# Antibody variants against a Halomonas STAS domain-containing protein

The target is a STAS domain-containing protein from Halomonas. Its site spans strand and loop residues, neighbouring helices and the C-terminal tail.

Target sequence: MSTLLDRPNVSLAEQPDGLVVSGDLSMNAAADVAAAGVSWLRTTRATSVQFDFSGVDGASSAALSVMFEWLRASQVRQLPVSAIVLSPPLQRLATLAELEPLIAQHSPVQ

Starting antibody Fv: VH: QVQLVQSGAEVKKPGASVKVSCKAFGYTKTQYGIHWVRQAPGQGLEWVGWITTYSGDTNYAQKFQGRVTMTRDTSISTAYMELSRLRSDDTAVYYCARFIVITRNFGIWGQGTMVTVSS VL: DIQMTQSPSSVSASVGDRVTIACRASESIIYRLNWYQQRPGKAPQLLIYADGELASGVPSRFSGSGSGTDFTLTINSLQPEDFATYYCQQSRRLPFTFGGGTKLEIK

The two are predicted to dock like this:
Amino acid sequence: MSTLLDRPNVSLAEQPDGLVVSGDLSMNAAADVAAAGVSWLRTTRATSVQFDFSGVDGASSAALSVMFEWLRASQVRQLPVSAIVLSPPLQRLATLAELEPLIAQHSPVQ
Amino acid sequence: QVQLVQSGAEVKKPGASVKVSCKAFGYTKTQYGIHWVRQAPGQGLEWVGWITTYSGDTNYAQKFQGRVTMTRDTSISTAYMELSRLRSDDTAVYYCARFIVITRNFGIWGQGTMVTVSS
Amino acid sequence: DIQMTQSPSSVSASVGDRVTIACRASESIIYRLNWYQQRPGKAPQLLIYADGELASGVPSRFSGSGSGTDFTLTINSLQPEDFATYYCQQSRRLPFTFGGGTKLEIK
């Protein structure tokens, strides 16, 4: 596991088959985290990928925006997404925002 | 709120097939998957497989590959599970359940369908 | 496949008791551990998801704790309606797998 982006309150790391976000994914960091993950997705040799947001503190629409940018980048490359892991705060935010249909559309298991 | 209602109990002989239905009520036009879980008498829960209502894509547990077929009819909001070449150890209650993708759990279950396989 | 080991297989307890049930996953499944309650003759019902989040309508005497591979369901001040079988379940990846169950019986 190696670091793709390291900021004072948040980090992005790669795994052979995925991306792991840890910390406070605020609006200030979200654009950089999104871009770093998109860059990784364009060049990965993985045949399927996972997005792990389980280490994300708190909830914000910025974190969900990062998730959707990576889903779109994966779709452009026809790269299957085998799992998306949300921390409980992000699960609550996604539920309140009624995102079940949209997230399900991009998930390998419905 | 979605509710899942299953077809009635079935009694079958070894070698036969059974087809269980699971009808969804409520917001049936949203994309969702129907999972099938079985429970032999006095035993635990065993995942059989799933079908997505959107594309009809399926995934089956290895144990059931070649014997199970899952289908759906979107015009009547109904999913089906057919199990062939039945044997006595297929005797179980078969449940359908809806998977909630955001929270990753089975939040909604059908009432179950007892399938008895006996000589 | 991810193995789910649940213990004990049965517990005898009295109304008002505190009961704990353990579940262990063969690999990390953080935020993808669910607990279900099954009363005799009924379908399972979701009790807890994401390791410790109460499902809608579940009384606060139920709690889930743990993370990664080791998880615990706790029932404080056991009520007559709590005598049922409890299953843990992982939803990290297919095939989804369940613990063997814990039958909670009245003493």

All structures and outcomes here are computed predictions, not laboratory measurements. Numbering is sequential along each chain, and antibody residues are marked heavy or light. Edits carry forward only when a variant becomes the running best, initially the starting design.

## The helical face and the tail

With the running best as the baseline, heavy Val101Asn + light Glu53Tyr + light Arg92Leu sharply lowers predicted affinity. Heavy Val101 lies against target Glu100, Ala104 and Gln110, light Glu53 forms a salt bridge with target Arg92, and light Arg92 grazes target Gln50. The variant has no reliable placement. Losing nonpolar packing or the charge pair could explain this.

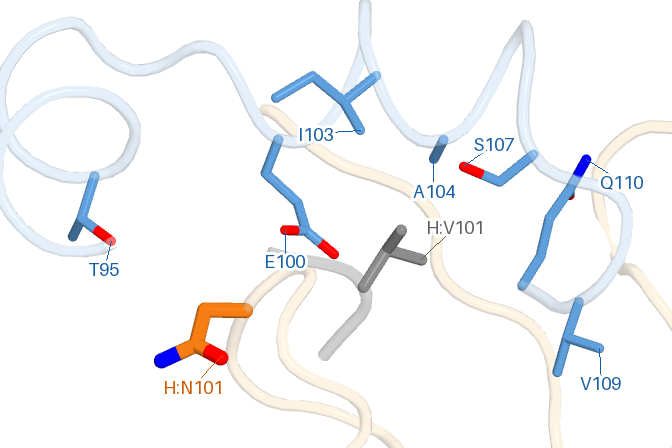
Heavy Val101Asn overlaid on the earlier pose near target Glu100 and Ala104, with the old side chain gray, the new orange and target residues blue. Each close-up shows one of several predicted models, with close polar atoms joined by dashes; the text counts only contacts that most of the models share.

The heavy Thr52Asn variant, set against the running best, is a stronger predicted binder. In CDR-H2, threonine hydrogen-bonds to target Gln110, whereas asparagine bonds to the backbone of target Pro108. The longer amide probably reaches the tail's main chain more easily. This variant becomes the running best.

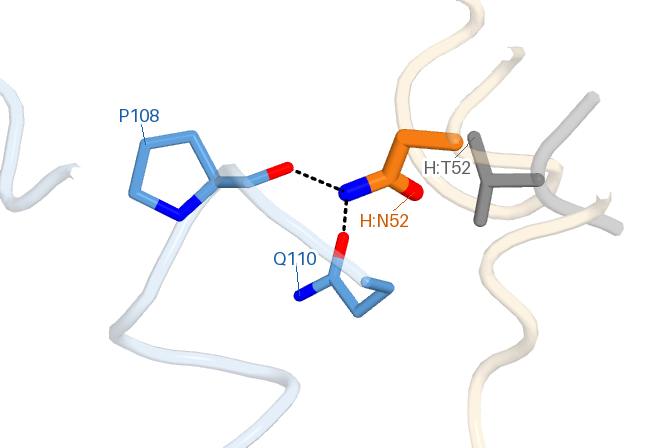
Heavy Thr52Asn beside target Pro108 and Gln110.

Given heavy Phe99Trp + light Tyr31Gln + light Glu53Gln, modelled binding drops steeply. Beforehand, heavy Phe99 rests on target Gln110, light Tyr31 covers target Ser54, Ser87 and Pro88, and light Glu53 pairs with target Arg92. No dependable complex emerges, and the added bulk, missing ring and neutralized charge are all possible causes.

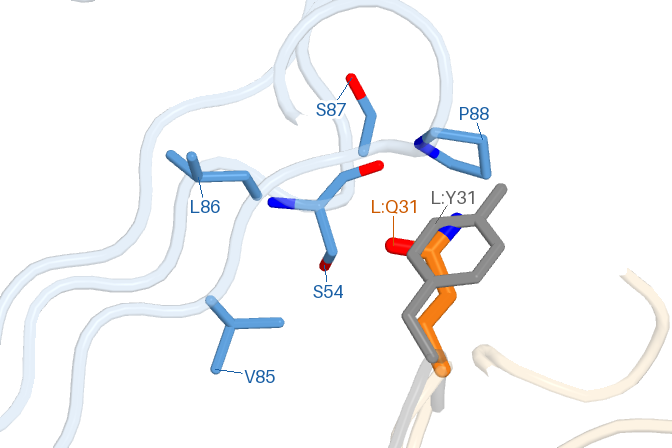
Light Tyr31Gln overlaid on the earlier pose near target Ser54, Ser87 and Pro88.

## The strands and the interface rim

With heavy Ile100Ser + light Arg32Gln in place, the antibody is predicted to bind better. In CDR-H3, serine turns a marginal contact with target Glu100 into a hydrogen bond, as suits a hydroxyl beside a carboxylate. Light Gln32 stays against target Val85 but gives up arginine's salt bridge to target Asp52, and heavy His35 loses its bond to target Gln110. The new bond may outweigh these losses, although neither edit is tested alone. Both carry forward.

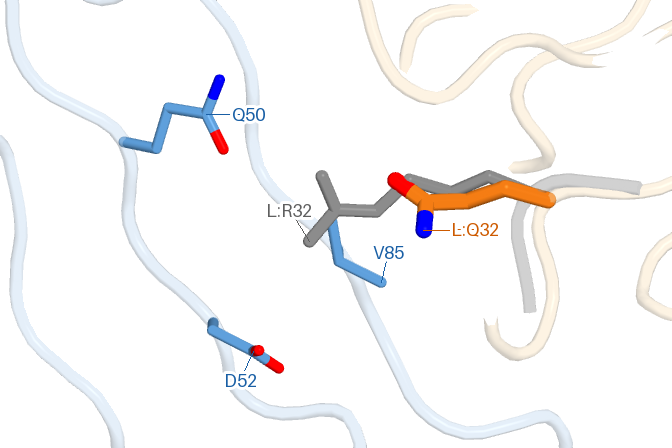
Light Arg32Gln beside target Gln50, Asp52 and Val85.

Once heavy Tyr32Met is made, the antibody is expected to grip about as tightly as the running best. The CDR-H1 tyrosine only brushes target Pro101 and Ala104, and methionine makes no lasting contact, so little appears to be at stake. Tyrosine stays.

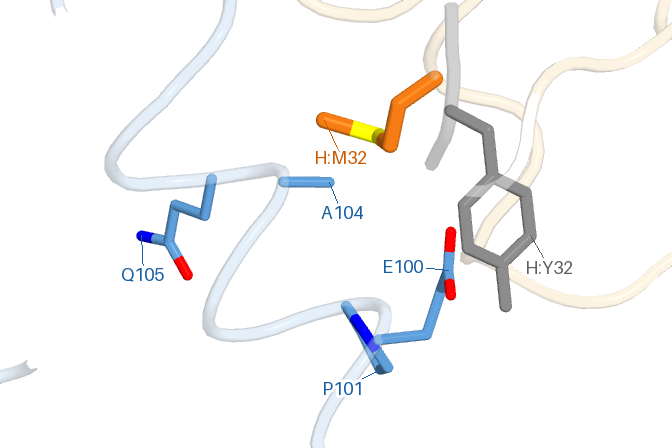
Heavy Tyr32Met near target Pro101 and Ala104.

For predicted binding, light Tyr49Arg is detrimental. This framework tyrosine skims target Gln91, while arginine finds no stable partner. Light Arg92 gains a hydrogen bond to target Gln50, but heavy Ile102 loses its backbone bond to target Glu100 and its contact with target Ile103, and heavy Thr103 leaves target Gln91. The ring may therefore help position CDR-H3.

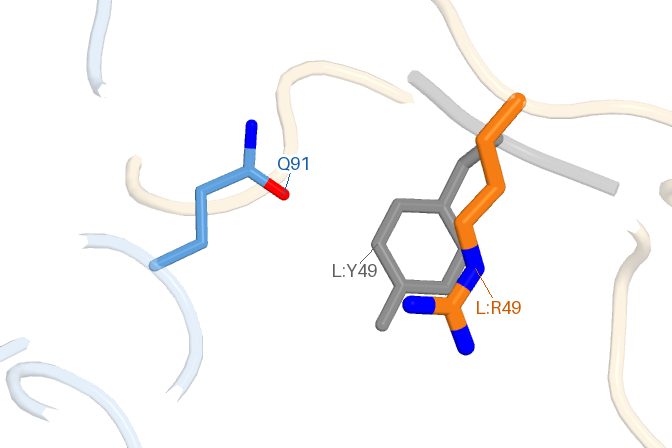
Light Tyr49Arg near target Gln91.

Relative to the running best, heavy Arg104Trp + light Tyr31Ile + light Glu53Tyr greatly lowers computed affinity. Heavy Trp104 exchanges a hydrogen bond to target Gln110 for contact with target Ala83 and Ile84, including a bond to the latter's backbone. Light Ile31 meets target Val85 instead of the Ser54, Ser87 and Pro88 patch. Light Tyr53 still touches target Pro88 but loses the salt bridge. The light-chain losses plausibly outweigh the tryptophan's new contacts.

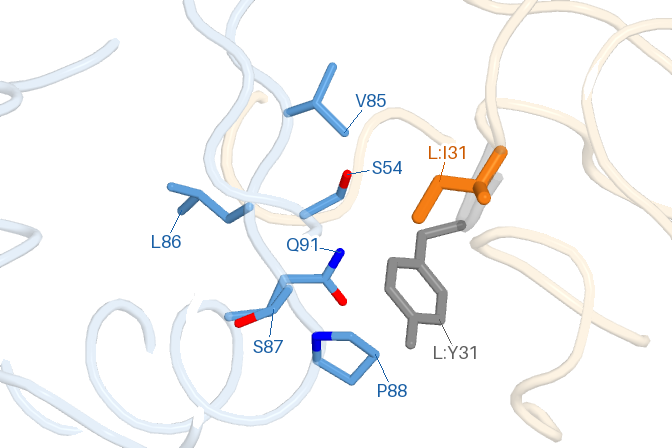
Light Tyr31Ile beside target Ser54, Val85, Ser87 and Pro88.

The heavy Tyr54Met + heavy Arg104Ile variant is predicted to be an equivalent binder. Methionine drops the CDR-H2 contact with target Gln105, and isoleucine replaces the bond to target Gln110 with a faint touch on target Ile84. Light Ile30 gains contact with target Ser54. The lost interactions seem either minor or compensated, and neither edit is kept.

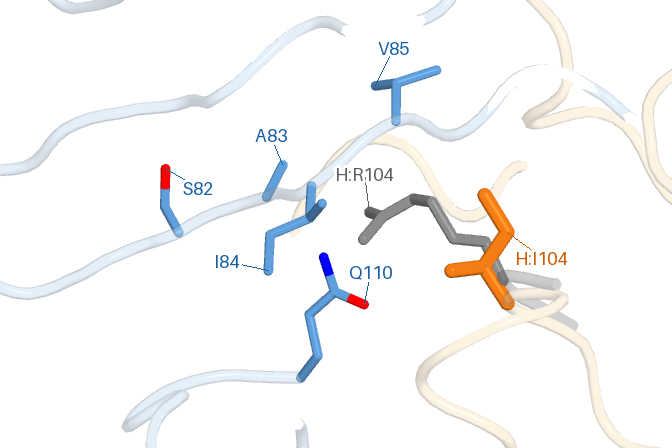
Heavy Arg104Ile near target Ile84 and Gln110.

## CDR-H3 against the helices

With heavy Trp50Ile + heavy Ser100His + heavy Ile102His, modelled binding falls sharply. In the running best, heavy Trp50 spans target Pro108, Val109 and Gln110, heavy Ser100 bonds to target Glu100, and heavy Ile102 nestles among target Gln91, Ala94, Glu100 and Ile103. The variant cannot be placed with confidence. It may lose the tail's aromatic platform, crowd the helices, or both.

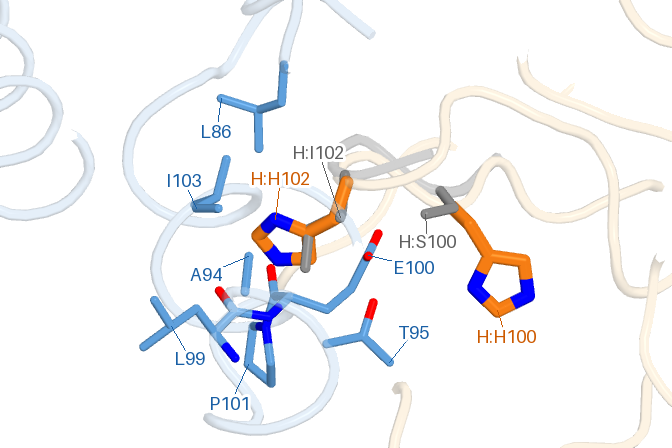
Heavy Ile102His + heavy Ser100His overlaid on the earlier pose near target Ala94, Glu100 and Ile103.

With heavy Ile102Tyr alone, the antibody is predicted to bind far worse. Isoleucine's close fit against target Ala94 and Ile103 gives way to an uncertain binding arrangement. This partly nonpolar niche probably suits a compact aliphatic group better than a long phenolic side chain.

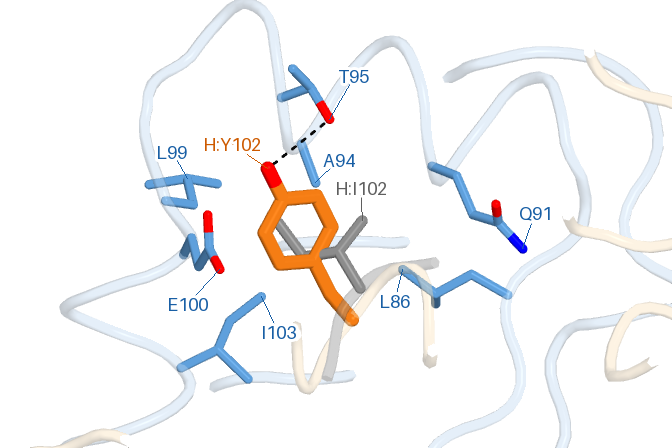
Heavy Ile102Tyr among target Gln91, Ala94, Glu100 and Ile103.

## Around the tail and the light framework

Once heavy Lys29Phe + heavy Gln31Asp + heavy Arg104Lys is made, the antibody is expected to grip more tightly. Heavy position 29 has no persistent target contact with either residue. Heavy Asp31 settles against target Pro101, where glutamine only grazes target Ala104, and heavy Lys104 bonds to the backbone of target Ile84 instead of to Gln110.

Heavy Gly33 and His35 gain hydrogen bonds to target Gln110, and heavy Asn52 now lies against it. Meanwhile, heavy Ile102 loses its backbone bond to target Glu100, and heavy Thr103 its contact with target Gln91. A better-seated tail may explain the gain, but no single edit can be credited. All three carry forward.

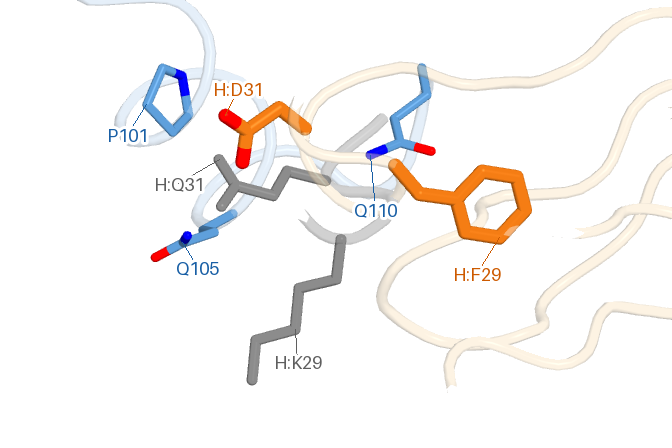
Heavy Gln31Asp + heavy Lys29Phe with target Pro101, Gln105 and Gln110.

As far as predicted binding goes, light Tyr49Thr is strongly detrimental. The slight contact with target Gln91 disappears, and light Tyr31 lifts off target Ser87 and Pro88, although light Arg92 gains a bond to target Gln50. As with arginine here, the damage appears indirect, suggesting that the tyrosine supports nearby binding loops.

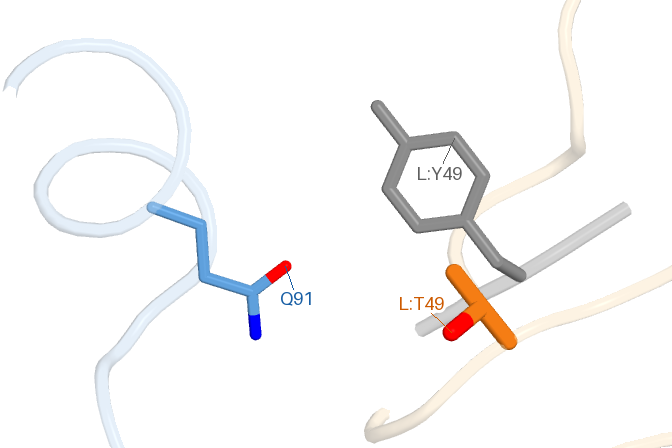
Light Tyr49Thr near target Gln91.

Against the running best, heavy Asn52Lys keeps computed affinity at baseline. Lysine still lies against target Gln110 and bonds to the backbone of target Ala104 and Ser107 instead of Pro108. Backbone bonds from heavy Asp31 and Tyr54 to target Gln110 replace the one from heavy Gly33. Either donor apparently serves by reaching the target's main chain. Asparagine stays.

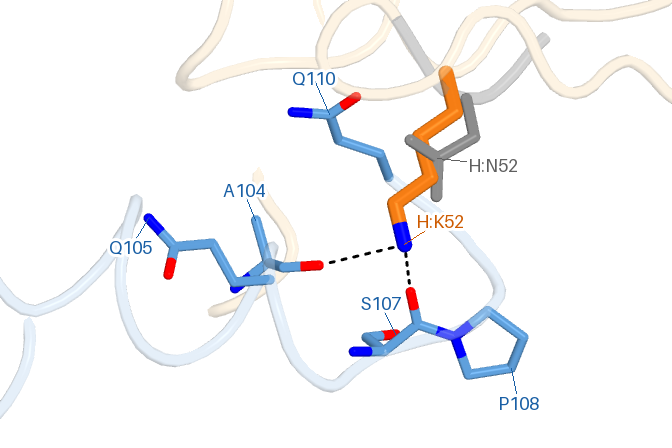
Heavy Asn52Lys beside target Ala104, Ser107, Pro108 and Gln110.

## CDR-H3 and its flanks

The heavy Phe99Ile + heavy Ser100Thr + heavy Ile102Glu variant is a much weaker predicted binder. It removes the ring against target Gln110, adds a methyl group beside target Glu100 and puts an acid in the helical niche, leaving no trustworthy pose. Burying a carboxylate near target Glu100 is a likely cost, though the edits are not separated.

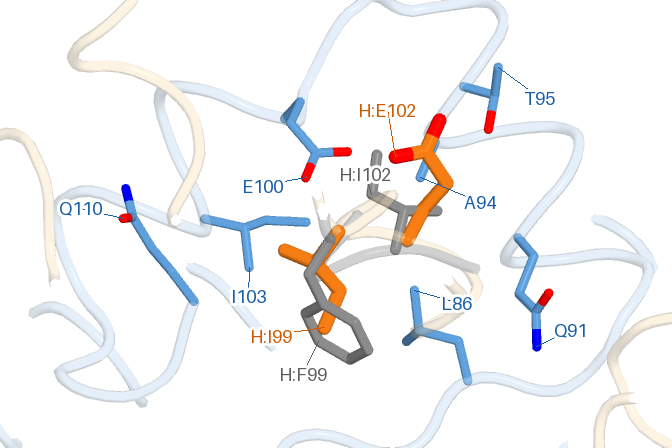
Heavy Ile102Glu + heavy Phe99Ile overlaid on the earlier pose near target Ala94, Glu100 and Gln110.

Given heavy Ile102Arg, modelled binding drops steeply. Isoleucine's packing against the helices again gives way to an unresolved complex. Although arginine could in principle pair with target Glu100, its length and charge probably fit poorly beside target Ala94 and Ile103.

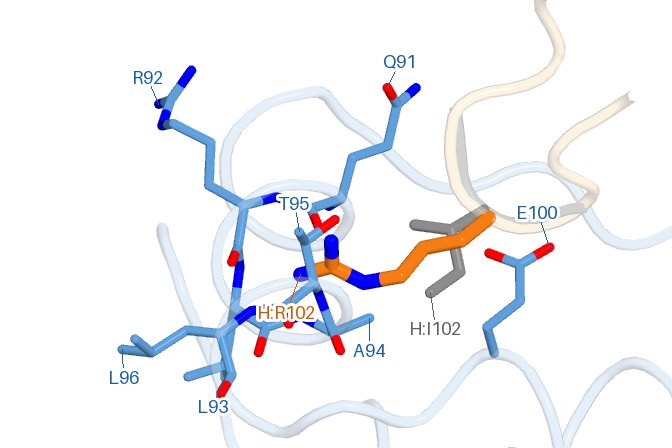
Heavy Ile102Arg overlaid on the earlier pose near target Gln91, Ala94 and Glu100.

With heavy Asp31Leu + heavy Lys104Met in place, the antibody is predicted to bind much worse. Leucine preserves the contact with target Pro101, but methionine cannot donate lysine's hydrogen bond and only brushes target Ile84. That loss may contribute, yet an earlier variant tolerates isoleucine at heavy position 104, so the contacts do not fully explain the size of the drop.

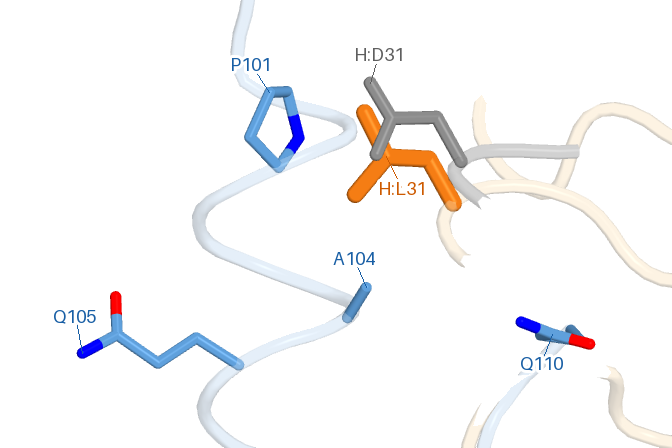
Heavy Asp31Leu near target Pro101, Ala104 and Gln105.

## The whole interface

The overall best design carries heavy Lys29Phe + heavy Gln31Asp + heavy Thr52Asn + heavy Ile100Ser + heavy Arg104Lys + light Arg32Gln. Its predicted binding is far better than the starting design's, and its interface is modelled with confidence.

Final sequence: VH: QVQLVQSGAEVKKPGASVKVSCKAFGYTFTDYGIHWVRQAPGQGLEWVGWINTYSGDTNYAQKFQGRVTMTRDTSISTAYMELSRLRSDDTAVYYCARFSVITKNFGIWGQGTMVTVSS VL: DIQMTQSPSSVSASVGDRVTIACRASESIIYQLNWYQQRPGKAPQLLIYADGELASGVPSRFSGSGSGTDFTLTINSLQPEDFATYYCQQSRRLPFTFGGGTKLEIK

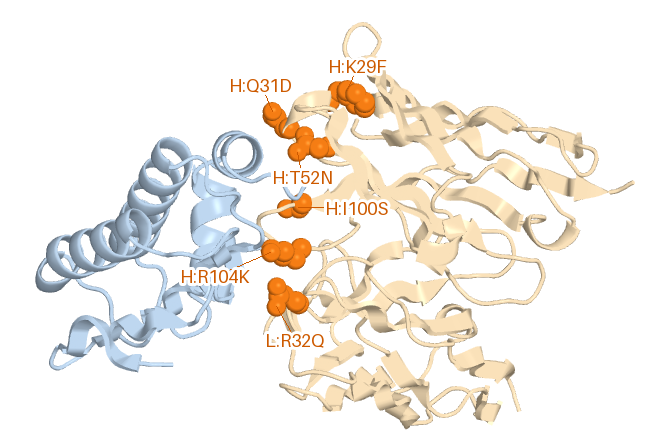
The final complex, with the target pale blue, the antibody pale orange and side chains that differ from the start as orange spheres.

The predictions favor a compact hydrophobic residue, isoleucine, at heavy position 102 against the target's helices. They also favor a donor that reaches the target's backbone at heavy position 52, either asparagine or lysine, and tyrosine at light position 49 despite its minimal direct contact. Single edits support each of these preferences.

Evidence from combined edits is less specific. It favors aromatic heavy Trp50 and Phe99 around the tail, nonpolar heavy Val101, and a small hydroxyl at heavy position 100 facing target Glu100. It also favors charged heavy Asp31 and Lys104 on the flanks, aromatic light Tyr31 over target Pro88, and acidic light Glu53 opposite target Arg92. The predictions disfavor bulky or charged residues at heavy position 102, replacing light Tyr49, and making heavy positions 31 and 104 nonpolar together.